# Antibody binding to a FeoA-like protein

The target is the ferrous iron transporter FeoA-like domain-containing protein from Pontibacillus.

Target sequence (residues carry no prefix): MLITLSEAYVGNHFQIKHIEATGQHEQRLYRLGIEVNTTLVLIRKINAGQMIAVQIGEKTVALQKEETDQIYGEVLG

Starting antibody Fv (H: marks heavy-chain and L: light-chain residues, numbered sequentially along each chain): VH: QVQLVQSGAEVKKPGASVKVSCKVSGYSITKFDVHWVRQAPGKGLEWMGGFYPSEGKTIYAQKFQGRVTMTEDTSTDTAYMELSSLRSEDTAVYYCATEDQEKMILFPFDPWGRGTLVTVSS VL: QSALTQPPSASGSPGQSVTISCTGTSSEVRGLDFVSWYQQHPGKAPKLMIYEVSKRPSGVPDRFSGSKSGNTASLTVSGLQAEDEADYYCSSLGADPNTYVFGTGTKVTVL

Predicted complex (target, then binder):
């Protein structure tokens, strides 16, 4: 069952299955290495989820709610 | 400026429980994650757990699981840490510290309370 | 048995530099991108000196600097002053990022 990245919790390992973002958001996500099948770890939610920090491999990336609402995936066991 | 005011020193016997308080002054406690860190005499800092209101959860260090309870009273902006089945090894200064939910995600433990000495002796 | 290992002591003369290491493993910490450093004088609460590896909170002098390389984070205190004599602890997120780990601590002595 797919959820948005905004709906995940700190500590979740999240695998991206679908990205609805377009335009500038799509380009930003691509530059950050965020694409389908990327696995990330949710590290923190800031300002009531308006910004979400995730770890991809060895780097930490901050994403805006506009982006995390458009990233769909599954929480891995 | 956030200030953390802790309850006074306590002397307990083995097997008893202790409940230490930490009042957040100047701000609503719900704006912070509140952490508890202890330090035995002459020893290092040891993270015990945290209360995370934005995630609706409490996380305890595995070592203390089953003996510690962390709660908050939002009407008084006060956090509590209760440690049960006390042993002499639990003699320590117990600190509360805050992590501001609105700052960058990796800015933990600022400020700290002054600490509460808990002495466990027979 | 701490996941973050520091040397137990370090020393320097006034005006010199002291560097404190903090070494972790990937199985026990969430990497060292999240390292913070605390100074503790005897009888006092810890004070945050460095966060996110190398950033300084307001009021912390720039002679305190942090870095990392591989599995090791470092705190450097340059221009050593008598007031820098204290215990120093590193900290980072545990393997579960809901948790925290403190380093073993380093006593800095100013000679």

All structures and binding effects described here come from computation, and none has been measured.

## The CDR3 loops and CDR-H2

The first variant, H:K103→L + L:Y100→P, is predicted to bind more weakly than the starting design. H:K103 only grazes target I46, whereas L:Y100 hydrogen-bonds to target R44. Proline cannot supply that bond and also restricts the backbone, which may explain the result, but the variant has no reliable pose and the replacements are not tested separately. The starting design remains the parent sequence, meaning the best so far, on which the next variant is built.

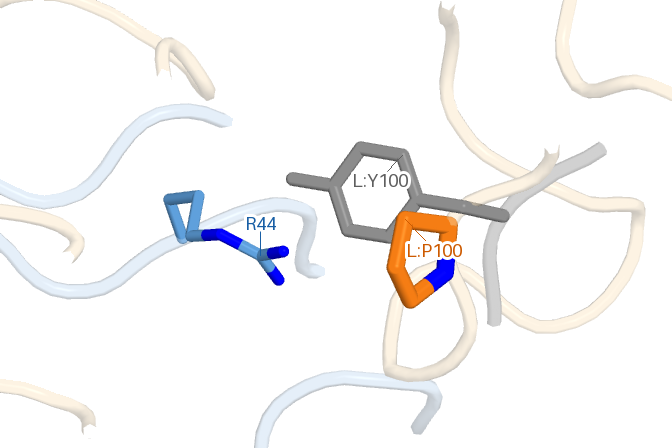
L:Y100→P beside target R44, with the old side chain in gray, the new one in orange and the target in blue. The close-ups each come from a single predicted structure, whose polar contacts are dashed; a bond that most other predictions lack is treated as absent in the text.

For L:N98→W, the predicted effect is negative. The asparagine lies against V10 and hydrogen-bonds to its backbone. With tryptophan the binder cannot be placed with confidence, perhaps because this part of CDR-L3 has too little room for a large ring.

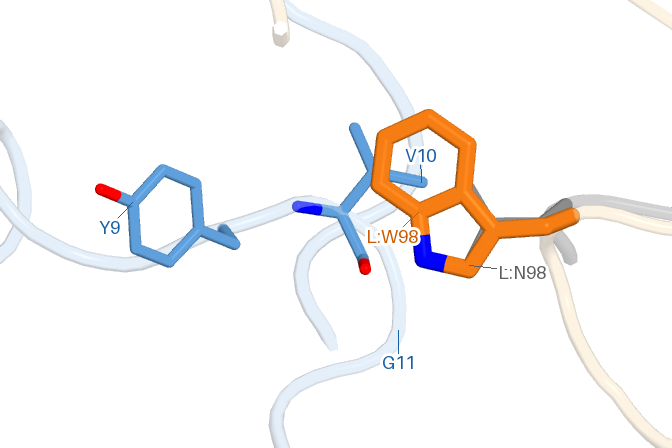
L:N98→W near target Y9, V10 and G11, with the variant overlaid on the parent pose.

L:L93→F + L:N98→G is computed to be favorable, and both replacements enter the parent sequence. Leucine scarcely reaches I43 and R44, while phenylalanine rests against both. Glycine trades the V10 contacts for a hydrogen bond between its own backbone and that of I43, a strand residue.

The binder also shifts. L:F34 and L:P97 leave I43, and L:P97 loses its backbone bond to R44. In exchange, R44 gains salt bridges with H:D33 and H:E55 and a contact with H:Y52, so the benefit may extend well beyond the replaced residues.

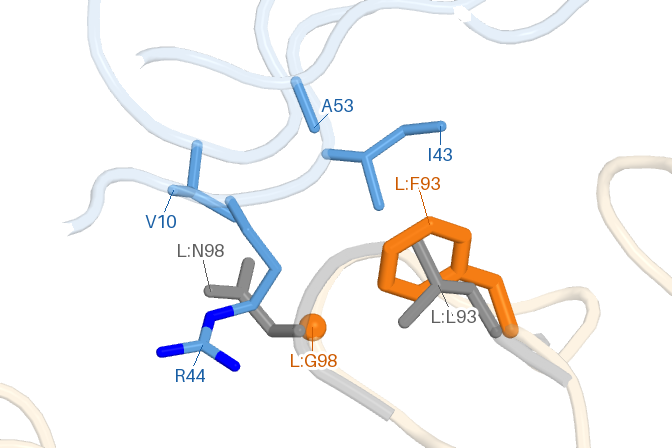
L:L93→F + L:N98→G with target V10, I43, R44 and A53, the old binder overlaid on the new pose.

H:P53→I is predicted to stabilize the complex and is carried forward. Neither residue makes a lasting contact with the target, so contacts do not explain the gain. Removing proline may let CDR-H2 adopt a more suitable shape.

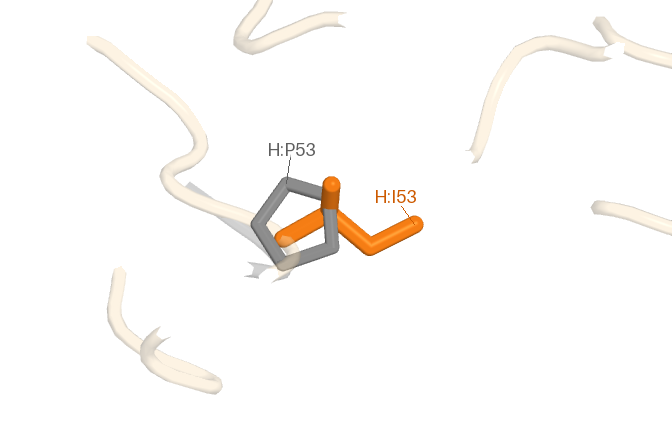
H:P53→I, with no target residue near enough to draw.

## Around target R44 and T60

H:Y52→L + H:E55→N + H:E99→I + L:F93→Y is computed to be strongly unfavorable. In the parent sequence, H:Y52 lies against R44, H:E99 forms a salt bridge with it, and L:F93 touches I43, R44 and T60. H:E55 now contacts K45 and bonds to its backbone. No dependable pose emerges for the variant. Disturbing both the charge pairing and the aromatic surroundings of R44 is a plausible cause.

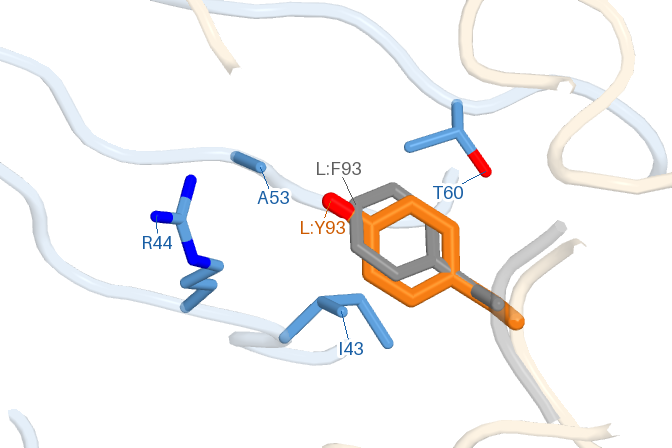
L:F93→Y among target I43, R44, A53 and T60.

H:Y52→K alone is predicted to bind much more weakly. Tyrosine rests on R44, whereas lysine finds no stable partner. H:E55 also loses its bond to the K45 backbone, and a new backbone bond between H:Q101 and N47 does not compensate. The likely lesson is that an aromatic ring suits the neighborhood of this arginine far better than another positive charge.

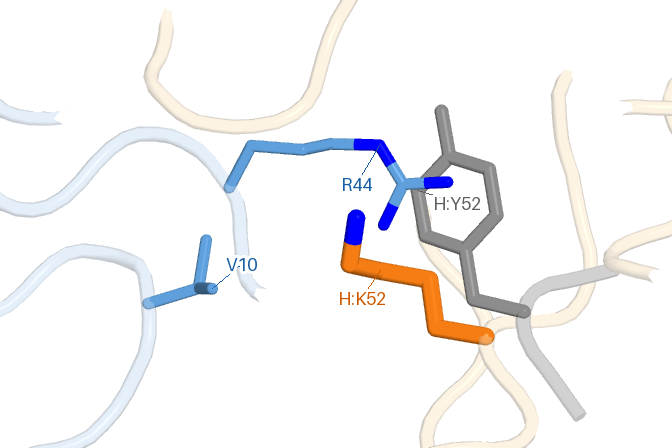
H:Y52→K with target V10 and R44.

The predicted effect of L:R30→Y + L:G98→D is strongly negative. L:R30 lies along I43 and Q55, hydrogen-bonds to Q55, and bonds to T60 through its own backbone. L:G98 makes the backbone bond to I43. The variant's pose is uncertain, but tyrosine may fit poorly where the flexible arginine lies, and aspartate may crowd a close backbone approach.

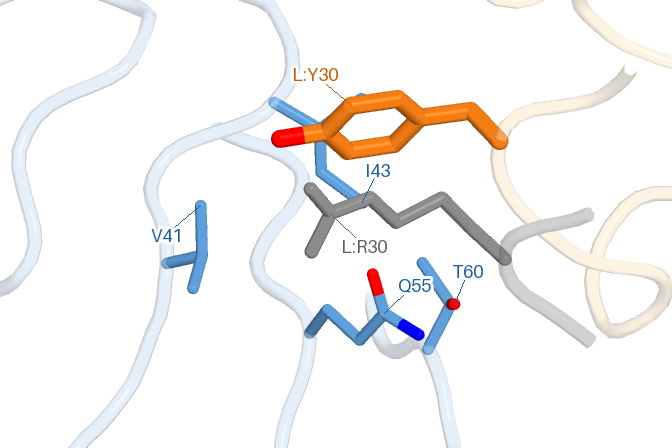
L:R30→Y near target V41, I43, Q55 and T60.

H:H35→R + H:K57→P + L:R30→L + L:F34→L is predicted to destabilize the complex greatly. H:H35 and H:K57 only brush R44 and V10, respectively. The light-chain residues do more, with L:R30 bonding to Q55 and L:F34 covering T60, V61 and A62. Leucine offers neither a polar tip nor a broad ring, and H:R35 would bring positive charge toward R44. Without a trustworthy pose, these remain possible causes.

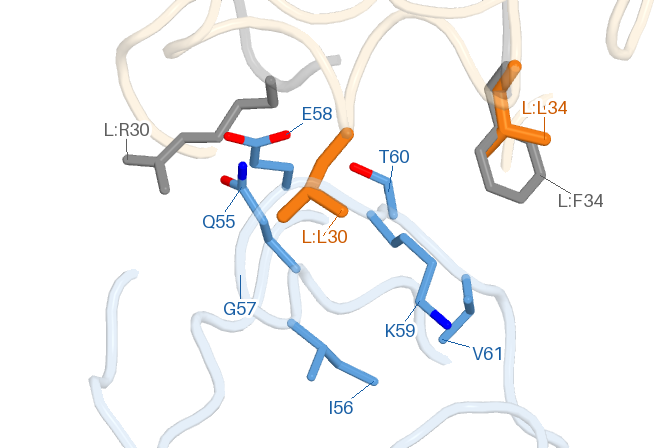
L:R30→L + L:F34→L overlaid on the parent pose, beside target Q55 through V61.

H:D33→G + H:E99→D + L:G31→L + L:Y100→W is computed to be highly unfavorable. L:G31 has no persistent contact, but the others all engage R44, the acids through salt bridges and the tyrosine through a hydrogen bond. Glycine removes a charge, aspartate shortens the reach of another, and tryptophan lacks the hydroxyl. The new contacts cannot be assigned, though R44 probably loses much of its polar support.

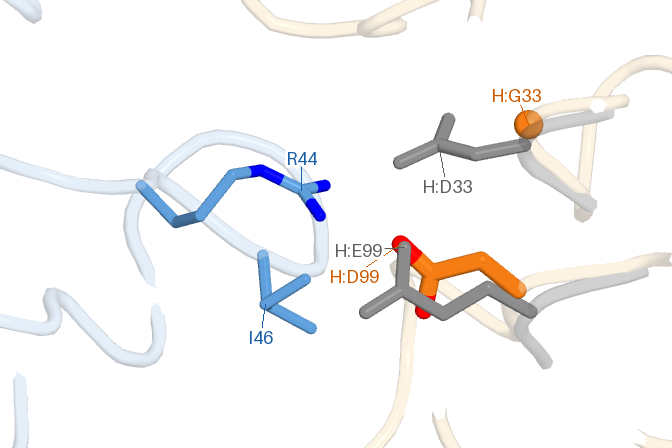
H:E99→D + H:D33→G overlaid on the parent pose, near target R44 and I46.

With H:E55→Q + H:Q101→H + L:R30→Y + L:G98→Q, the antibody is predicted to bind far more weakly. Each original residue hydrogen-bonds to the target: H:E55 to the K45 backbone, H:Q101 to the N47 backbone, L:R30 to Q55 and T60, and L:G98 to the I43 backbone. The replacements span the interface and leave no well-defined pose, so the loss cannot be traced to any one of them.

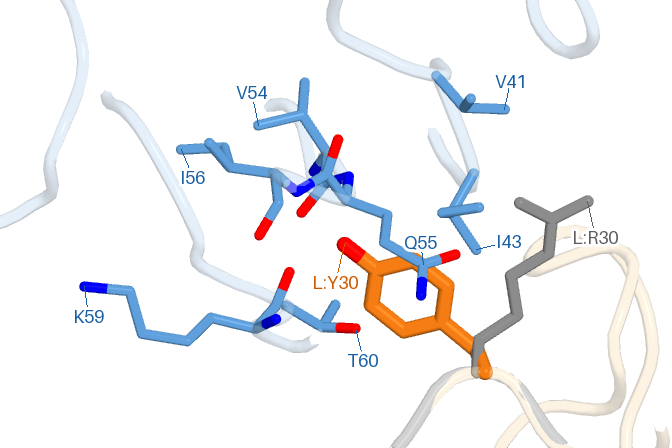
L:R30→Y overlaid on the parent pose, with target residues including I43, Q55 and T60.

H:D33→N + H:E99→Y + L:D33→G + L:F34→A has a large negative predicted effect. The heavy-chain replacements remove the charges that pair with R44. The light-chain replacements strip away the aspartate that bonds to the T60 backbone and the ring that covers T60 through A62. The variant cannot be reliably positioned, and damage to either patch could be responsible.

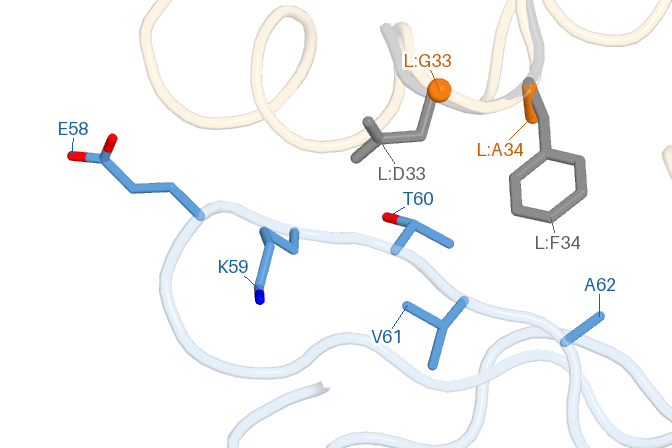
L:D33→G + L:F34→A overlaid on the parent pose, along target E58 through A62.

## The target strands and neighboring loops

The reversion L:F93→L is computed to be unfavorable. Leucine keeps the contacts with I43 and T60 but no longer reaches R44. Elsewhere, L:D33 stops resting against T60, while H:L106 picks up M51. Because this variant isolates position L:93, it shows that phenylalanine contributes in its own right, probably by spanning more of the strand surface.

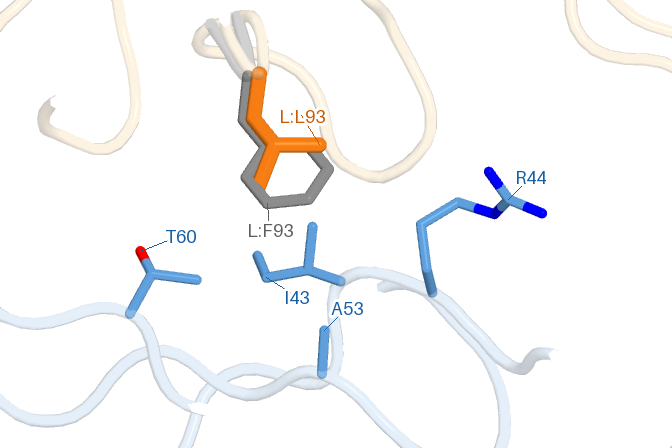
L:F93→L among target I43, R44, A53 and T60.

H:S54→A + H:K57→R + H:L106→P + L:G98→N is predicted to destabilize the complex. H:A54 stays marginal, like the serine, and H:P106 retains the contact with I46. H:R57, L:N98 and the unchanged H:E55 all gain hydrogen bonds to the V10 backbone. Meanwhile, the bonds to the I43 and K45 backbones disappear, as do the salt bridges from H:D33 and H:E99 to R44. Contacts at V10 appear to be a poor exchange for these.

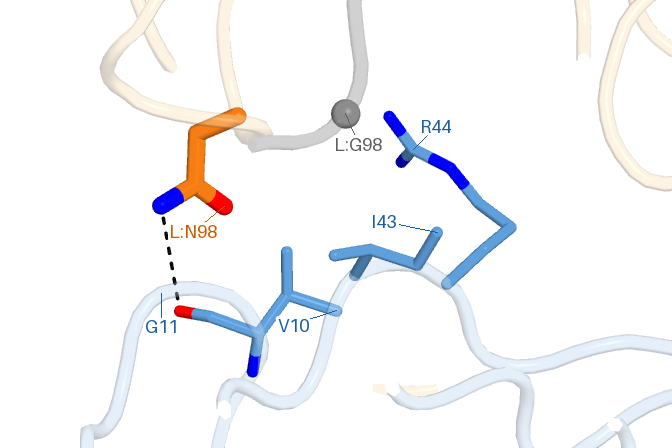
L:G98→N with target V10, G11, I43 and R44.

For L:R30→T + L:F34→M, the predicted effect is negative. Threonine touches E58 in place of arginine's contacts with I43, Q55 and T60. Methionine keeps T60 and A62 but misses V61, and L:D33 also lets go of T60. The heavy chain gains contacts at V10, N47 and M51, although H:Q101 leaves I46. Those gains seem insufficient to offset the looser fit of CDR-L1.

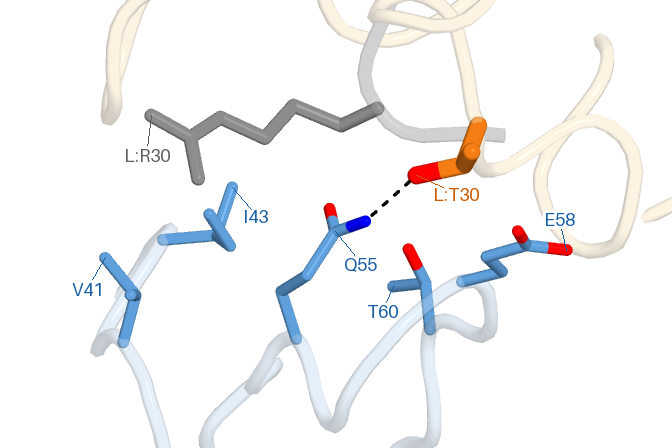
L:R30→T near target V41, I43, Q55, E58 and T60.

H:S54→R + H:K57→Y + H:I105→N + H:L106→F is predicted to bind more tightly, and all four replacements join the parent sequence. Where leucine touches only I46, H:F106 spreads across R44, I46, M51, I52, A53 and A62, a mostly nonpolar surface well suited to an aromatic ring. H:R54 lies against N47 and hydrogen-bonds to it, whereas serine hardly reaches that loop. H:E55 moves its hydrogen bonding from the K45 backbone to those of N47 and A48, and adds a contact with I46.

H:Y57 and H:N105 remain as peripheral as the residues they replace. The contacts therefore suggest H:F106 and H:R54 as contributors, but no variant isolates either.

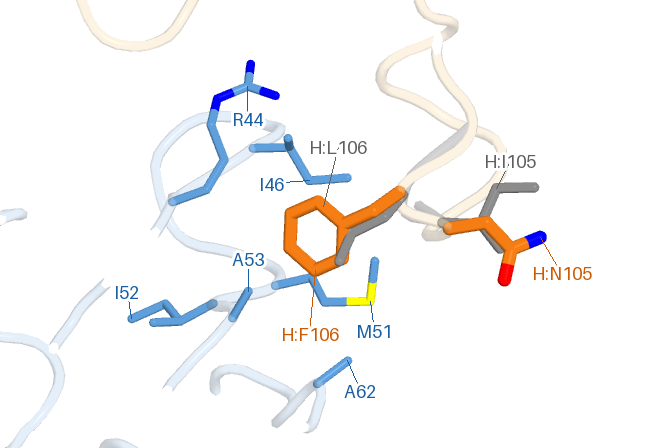
H:L106→F + H:I105→N with target R44, I46, M51, I52, A53 and A62.

## The region around target I46 and N47

H:R54→S + H:Y57→R + H:Q101→H + L:G98→N is computed to be unfavorable. Serine gives up N47, and histidine exchanges glutamine's contacts with I46 and N47 for a backbone bond to A48. The binder shifts, with H:R57, L:N98 and H:E55 again bonding to the V10 backbone. The I43 backbone bond is lost, and R44 loses both H:D33 and H:Y52. Both variants that combine H:R57 with L:N98 thus favor V10 at the expense of R44, although other replacements accompany them each time.

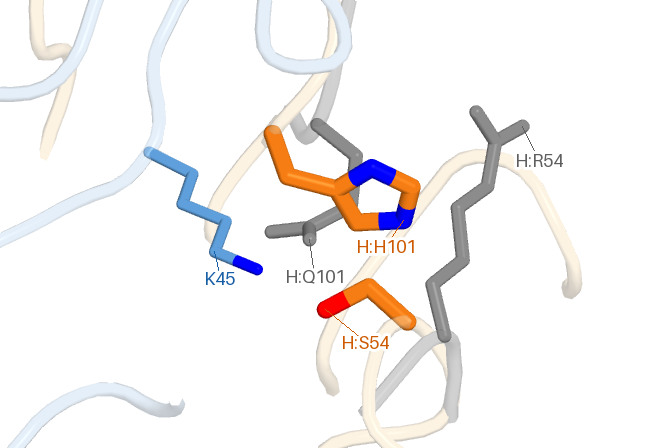
H:Q101→H + H:R54→S near target K45, with the old binder overlaid on the new pose.

H:E55→K + L:F34→P is predicted to destabilize the complex severely. The glutamate lies against K45 and I46 and bonds to the N47 and A48 backbones, while the phenylalanine covers T60 through A62. A lysine side chain cannot accept hydrogen bonds and may be repelled by K45, and proline removes the aromatic surface. No convincing pose is available to distinguish these effects.

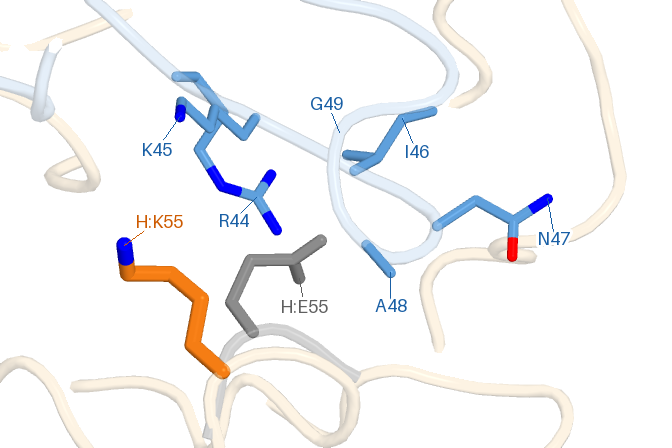
H:E55→K overlaid on the parent pose, beside target R44 through G49.

H:D33→N + H:F106→I + L:S26→R + L:D33→S is predicted to bind much more weakly. H:N33 only skims R44 where aspartate forms a salt bridge, and H:I106 keeps just I46 from the phenylalanine's broad footprint. L:S33 preserves the bond to the T60 backbone but no longer nestles against that residue. H:Q101, H:M104 and L:F93 lose contact with I46, Q50 and A53, respectively. L:R26 turns a glancing contact with E58 into a salt bridge, but this gain at the rim apparently cannot repay the losses at the center.

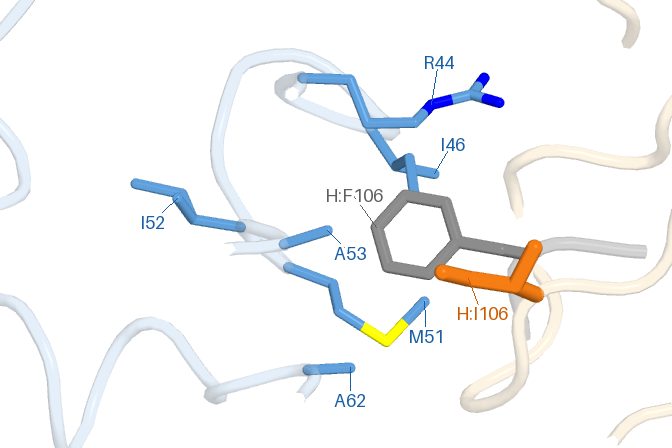
H:F106→I with target R44, I46, M51, I52, A53 and A62.

## What the target wants from a binder

The best design overall carries H:P53→I + H:S54→R + H:K57→Y + H:I105→N + H:L106→F + L:L93→F + L:N98→G. It is predicted to bind much more tightly than the starting antibody, and its interface is modelled with confidence.

Final sequence: VH: QVQLVQSGAEVKKPGASVKVSCKVSGYSITKFDVHWVRQAPGKGLEWMGGFYIREGYTIYAQKFQGRVTMTEDTSTDTAYMELSSLRSEDTAVYYCATEDQEKMNFFPFDPWGRGTLVTVSS VL: QSALTQPPSASGSPGQSVTISCTGTSSEVRGLDFVSWYQQHPGKAPKLMIYEVSKRPSGVPDRFSGSKSGNTASLTVSGLQAEDEADYYCSSFGADPGTYVFGTGTKVTVL

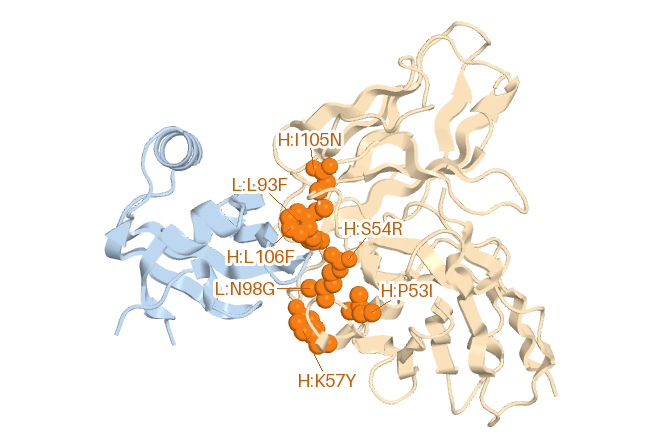
The final complex, with the target in pale blue, the binder in pale orange and side chains that differ from the start as orange spheres.

The predictions favor a binder that encloses target R44. Acids at H:33 and H:99 pair with its charge, L:Y100 supplies a hydrogen bond, and H:Y52 and L:F93 lie against it. The evidence for these last two aromatic residues is the most direct, since each is tested alone.

On the surrounding strands, the predictions favor broad nonpolar side chains, with H:F106 over I46, M51, I52 and A53, and L:F34 over T60 through A62. Glycine at L:98 appears to allow backbone pairing with I43. Polar residues secure the edges: H:R54, H:E55 and H:Q101 at the N47 loop, and L:R30 and L:D33 at Q55 and T60. Isoleucine is preferred to proline at H:53 despite having no lasting contact.

The computed results argue against lysine at H:52, a bulky residue at L:98, removal of the acids around R44, and loss of the contacting aromatic rings, though much of this evidence comes from combined replacements. They also discourage gaining peripheral bonds at V10 or E58 at the cost of the contacts around R44.